Reading a nanobody interface with a hydrogenase maturation protease

A glutamate in a target loop stands out at this site, where the starting nanobody meets it with an arginine, a phenylalanine and a tyrosine. The target is a hydrogenase maturation protease from Pseudomonadota, and the site also takes in a strand, a helix and the C-terminal tail. All structures and outcomes here come from computed predictions of the interface, with no affinity measured.

Target sequence: MDTAIICVGNALIPGDDLGHRVYEFLAGQAIPGGVVVIDGGLKGIDLLPLVEGRKRVVFVDAVAGFGPPGEVVILDRETAASGAGPYDHGAGLPYLLRLLPFVCETPVPECLVVGAEGPAHPSVVRATATASLEVAIHGCS

Starting nanobody: QLQLVESGGGLVQAGGSMRLSCAASRNVFGFIMGWHRQAPGKQRELVAKIFVQDTDYADSVKGRFTISRDNTKNTVYLQMNSLKVEDTAVYYCAAQALATKGTYWGQGTQVTVSS

The two are predicted to dock like this:
Amino acid sequence: MDTAIICVGNALIPGDDLGHRVYEFLAGQAIPGGVVVIDGGLKGIDLLPLVEGRKRVVFVDAVAGFGPPGEVVILDRETAASGAGPYDHGAGLPYLLRLLPFVCETPVPECLVVGAEGPAHPSVVRATATASLEVAIHGCS
Amino acid sequence: QLQLVESGGGLVQAGGSMRLSCAASRNVFGFIMGWHRQAPGKQRELVAKIFVQDTDYADSVKGRFTISRDNTKNTVYLQMNSLKVEDTAVYYCAAQALATKGTYWGQGTQVTVSS
């Protein structure tokens, strides 16, 4: 699969479970050809084997500082790497994104982050999933 | 909380071209962005919308108008070619939040097409 949607975060922490909830939502959906949806959990740097060799990776994660709670945002790698997640796990997604140019043995894929701040209400989960699929199919440009 | 500021409007002769810009106060990439217009005495109508790369246009402007975005500048554009007198209106930028369905509006910019 040239494109992956990798859902991350802690399913047990409110406000950090958006990625998990989106994974569950997408698991019940018909997924376009060429796209795989992955439950990335709390893998951090262990996500690298799931990222390497792809053309595009869309990470789904709770984010903070990019808009009011509940607003879905789509961030490029540079922007997402500079931000702080609401529940940074030390070696979390921003850390992985900062490392990719240095640790990938293949060309770094086009990486985007789709997320929202705050509680993962059903409407936010659905909107985040919709945006993630759209970006996975079309990219940023 | 989200501010949209349109620019680029003005007076143009029929057959001419004009580009409108909509600058957003923060990241709007996750929004359905759109241009609407309101001619004197008429209801506001959708002209064009874009979500990520999916675009849609009113029949009256297809082939003449192009909506686009520059995510590095948080800006959405409307390129208007082959302008007609009936394109005269106030043009409004709109941002519709995907989850809440709330819509933010700009103040509008006047476009006047003279014959």

Residues are numbered sequentially along each chain, without an antibody scheme. Each variant mutates the best nanobody so far, called the baseline, and is compared with it.

What does G30→F in CDR1 do? It is predicted to impair binding severely. The glycine only grazes target V72 and I74, and with phenylalanine the nanobody cannot be placed reliably. There may be little room for a side chain, or the loop may need glycine's flexible backbone.

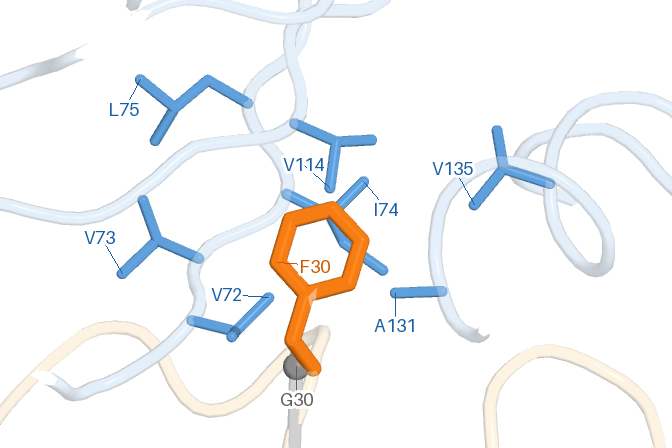
G30→F is overlaid on the earlier pose near target V72 and I74, with the old residue gray, the new one orange and the target blue. These views use one predicted model apiece and draw its polar contacts as dashes; the discussion ignores those that don't recur across predictions.

How does L98→F in CDR3 fare? Predicted binding is greatly impaired. Leucine rests against A127 on the target helix, whereas the variant has no dependable binding position. A rigid ring may fit this surface less well than a branched chain, although both are hydrophobic.

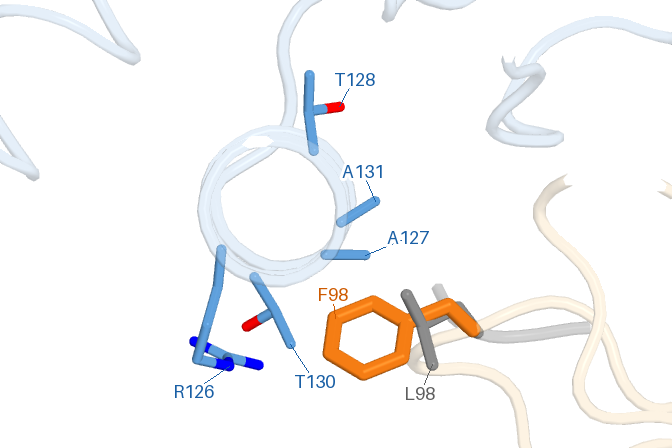
L98→F is overlaid on the earlier pose beside target A127, T130 and A131.

What follows from G30→S + Q53→R, in CDR1 and CDR2? The pair is predicted to impair binding sharply. In the baseline, G30 lies lightly against the target, while Q53 leans on target H138 and S141 and hydrogen-bonds to their backbone. The variant's placement is uncertain, and this comparison cannot separate the two mutations.

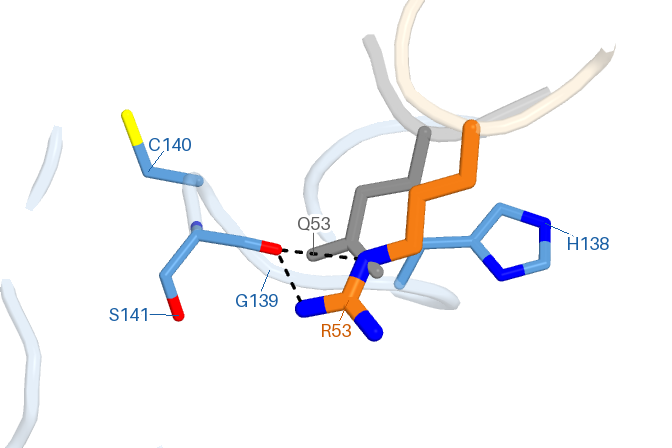
Q53→R is shown with target H138, G139, C140 and S141.

What about Q53→K in CDR2? This is predicted to improve binding, and it enters the baseline. Like glutamine, lysine lies against target H138 and S141 and hydrogen-bonds to their backbone, so the contacts do not explain the gain. A positive charge may suit the end of the target chain, where S141 would carry a carboxylate.

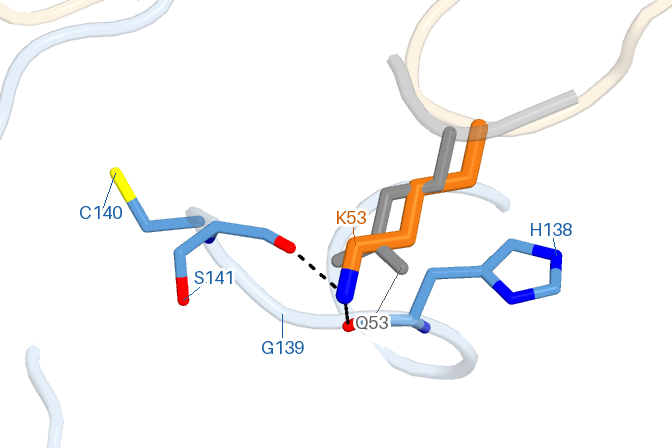
Q53→K appears beside the target segment from H138 to S141.

How does D54→S, next along CDR2, compare? Predicted binding improves, and serine is carried forward. Aspartate hydrogen-bonds to target H138 but holds its negative charge near target E134. Serine instead hydrogen-bonds to E134, plausibly turning a repulsion into a favorable contact. The gain comes even though binder K53 no longer nestles against target S141.

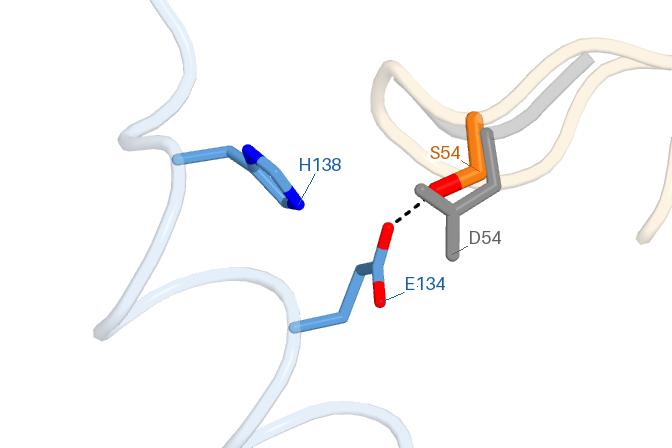
D54→S is drawn with target E134 and H138.

What is the effect of K53→R? Predicted binding is essentially unchanged, so lysine stays. Arginine keeps the backbone hydrogen bonds to target H138 and S141, still rests on H138, and adds contact with C140. Either long, positive side chain seems acceptable. That casts suspicion on G30→S in the earlier pair, although the baseline has since changed.

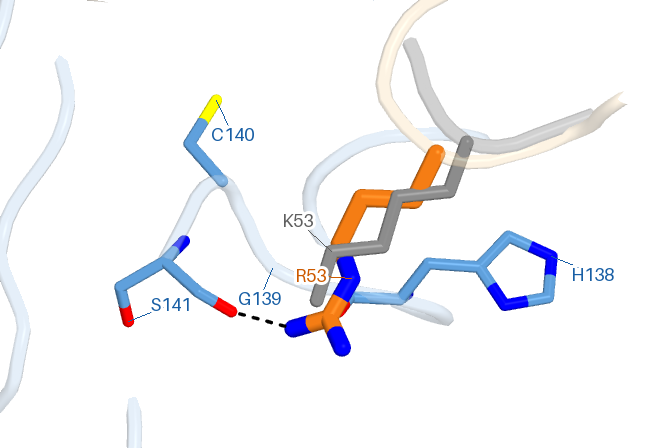
K53→R is shown near target H138, C140 and S141.

What happens with F51→K + L98→Y, in CDR2 and CDR3? Together they are predicted to impair binding heavily. F51 covers target A131 and E134, and L98 meets A127 on the same helix. With both replaced, no convincing arrangement emerges. Adding charge and bulk at these hydrophobic contacts is a likely cause, but neither mutation's share is known.

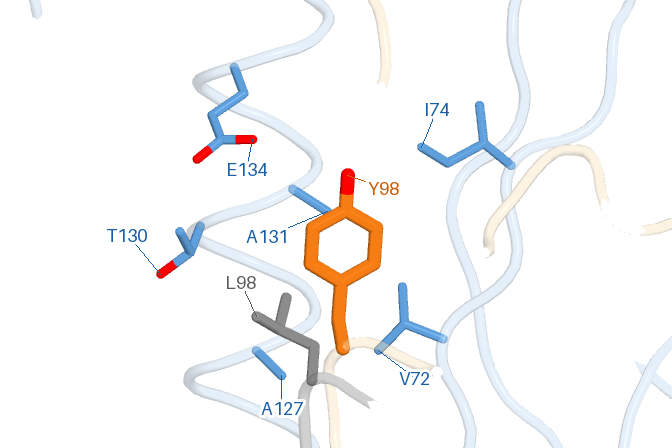
L98→Y is drawn with target residues including A127, T130, A131 and E134.

Where does F51→N + S54→V leave the design? Its predicted binding is badly impaired. The mutations remove the ring that lies on target A131 and E134 and the hydroxyl that bonds to E134, and the complex becomes uncertain. Asparagine offers little hydrophobic surface and valine's side chain cannot hydrogen-bond, so either loss could matter.

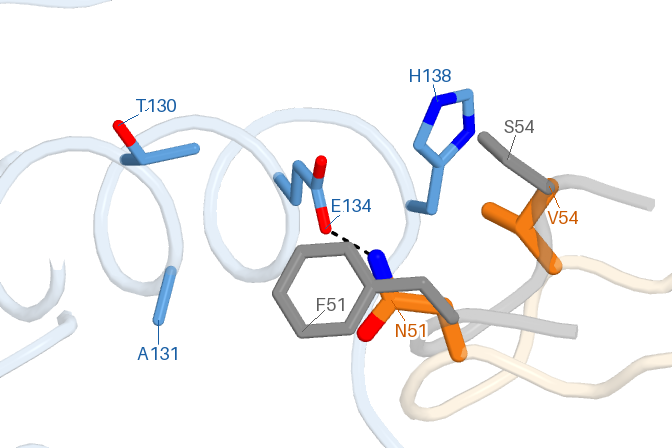
F51→N + S54→V appears with target T130, A131, E134 and H138.

How does CDR3 respond to L98→Y + A99→Y? This variant is predicted to impair binding by a wide margin. Leucine and alanine sit against target A127 and V124, respectively, while the double tyrosine has no trustworthy placement. Adjacent large rings may be too much for a loop so close to the helix.

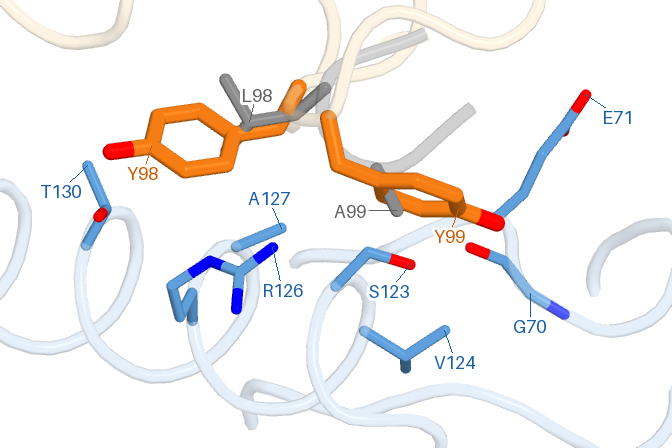
L98→Y + A99→Y is overlaid on the earlier pose near target S123, V124 and A127.

What comes of Y104→L, at the end of CDR3? It is predicted to impair binding, though less drastically. Tyrosine only brushes target E71 in this baseline, having hydrogen-bonded to it in the starting design, and leucine makes no consistent target contact. The tyrosine's reach and hydroxyl may be useful, or its ring may support the loop.

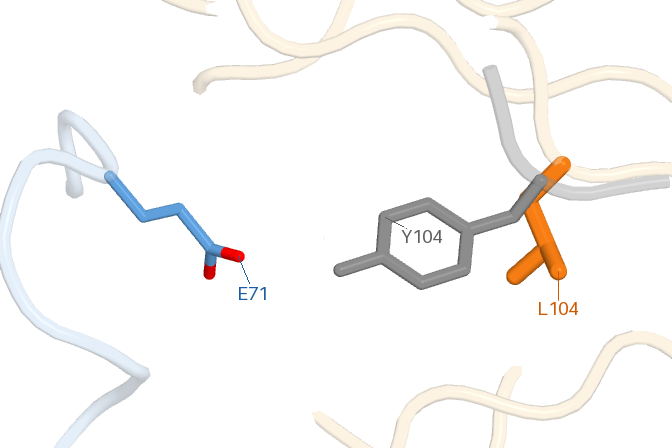
Y104→L is shown with target E71.

What does V52→L + K53→S do in CDR2? Binding is predicted to be strongly impaired. V52 fits against target E134 and V135, and K53 reaches the backbone of H138 and S141. The variant settles into no clear position. Leucine might crowd the helix, serine might fall short of the tail, or both.

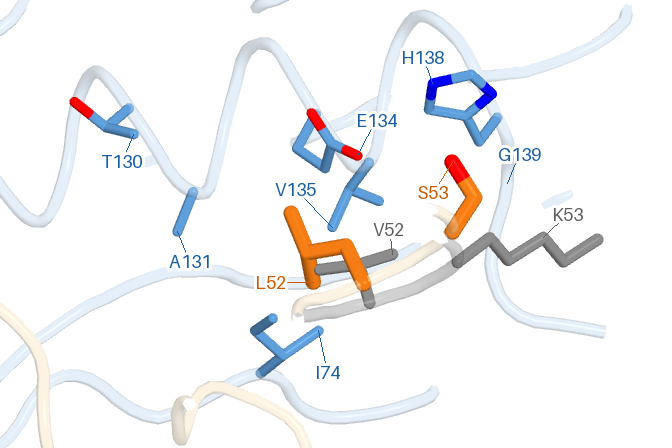
V52→L + K53→S is overlaid on the earlier pose near target E134, V135 and H138.

And K53→Y + S54→R? These mutations greatly impair predicted binding. They replace the residues that hydrogen-bond to the target's tail and to E134, leaving a complex too uncertain to interpret. Arginine could in principle pair with E134, but its size, or the tyrosine beside it, may outweigh that attraction.

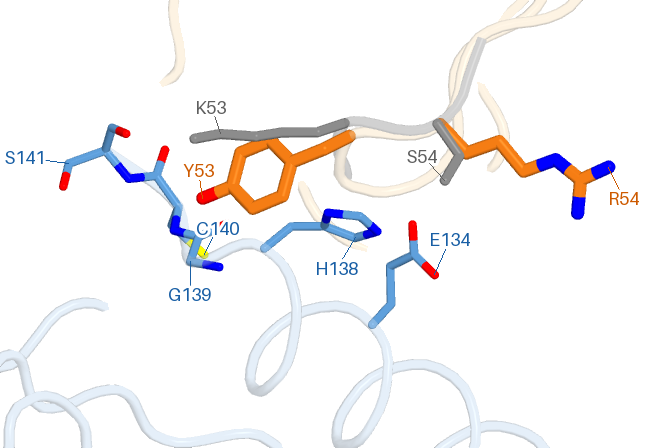
K53→Y + S54→R is overlaid on the earlier pose beside target E134, H138 and S141.

How does L98→M + A99→V compare with the baseline? It is predicted to impair binding substantially. Methionine keeps the contact with target A127 and adds T130, while valine keeps V124 and adds S123. These contacts do not account for the loss, and they show that touching more residues need not mean a better fit.

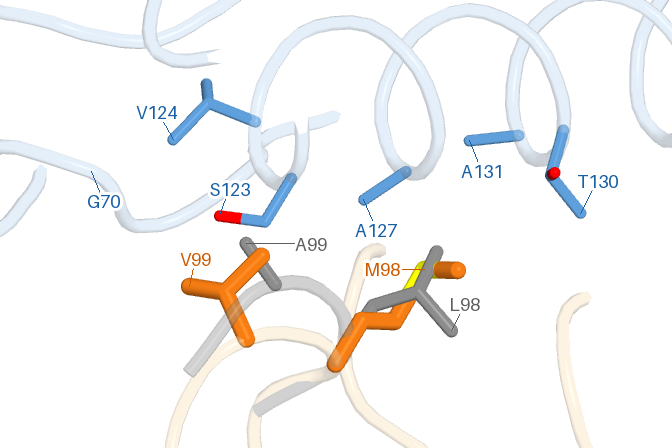
L98→M + A99→V is drawn with target S123, V124, A127 and T130.

What results from L98→W? Predicted binding is severely impaired. Leucine's contact with target A127 gives way to a complex with no reliable arrangement. Taken with the phenylalanine variant, this suggests that aromatic side chains are the wrong shape for the position.

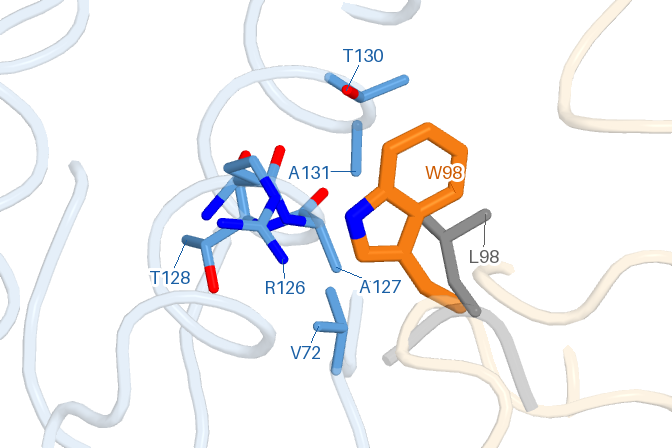
L98→W is overlaid on the earlier pose near target A127, T130 and A131.

What does L98→E change? It is predicted to impair binding markedly. Glutamate still lies against target A127, and other contacts appear: binder K53 meets target S141, binder T100 meets target G70, and binder A99 forms a backbone hydrogen bond with target S123. The contacts alone do not explain the drop, but holding a charge against a nonpolar patch may be costly.

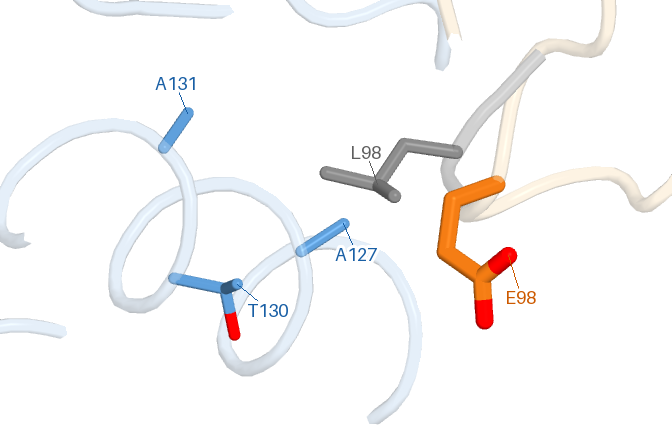
L98→E is shown with target A127, T130 and A131.

How does F29→R + A97→N, in CDR1 and CDR3, fare? The pair is predicted to improve binding, and both mutations are kept. Arginine preserves phenylalanine's contacts with target I74 and C140 and adds a salt bridge to D76, as suits a long side chain with a charged tip. Where A97 has no lasting contact, asparagine rests on target E71 and hydrogen-bonds to the backbone of V72. Either or both could supply the gain, since neither is tried alone.

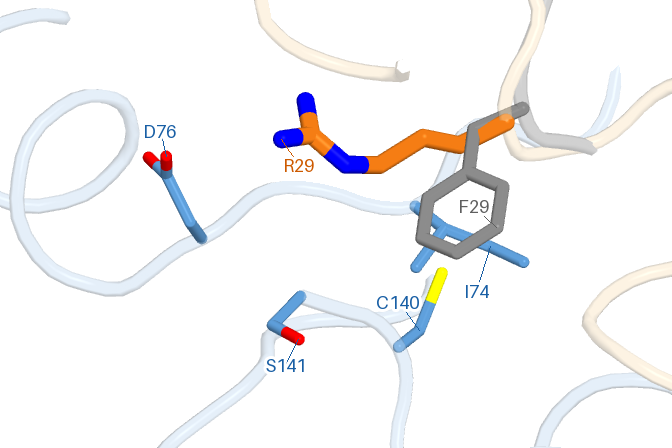
F29→R appears with target I74, D76, C140 and S141.

The best design overall carries F29→R + Q53→K + D54→S + A97→N. It is predicted to bind far better than the start, and its interface is modelled with confidence.

Final nanobody: QLQLVESGGGLVQAGGSMRLSCAASRNVRGFIMGWHRQAPGKQRELVAKIFVKSTDYADSVKGRFTISRDNTKNTVYLQMNSLKVEDTAVYYCAAQNLATKGTYWGQGTQVTVSS

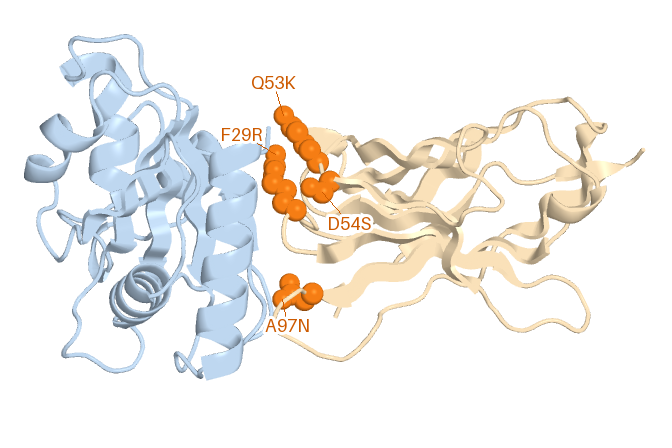
The final complex shows the target in pale blue and the binder in pale orange, with side chains that differ from the start as orange spheres.

Along the target helix, the predictions favor closely fitted hydrophobic residues: binder F51 on A131 and E134, V52 on E134 and V135, L98 on A127, T130 and A131, and A99 on V124. The evidence is firmest for L98, since the others change only in pairs. Beside this patch, they favor a small, neutral hydrogen-bonding residue at binder position 54, facing target E134, and lysine or arginine at 53 to reach the tail's backbone.

At the target's loop and strand, the favored contacts are largely polar. Binder R26, F31, N97 and Y104 surround target E71, binder N27 and N97 hydrogen-bond to the backbone of target I74 and V72, and binder R29 pairs with target D76. Of these, R26, N27 and F31 are never varied. The predictions argue for keeping the binder's G30 and Y104, and against an acid at 54, an aromatic or acidic residue at 98, or added bulk across 98 and 99.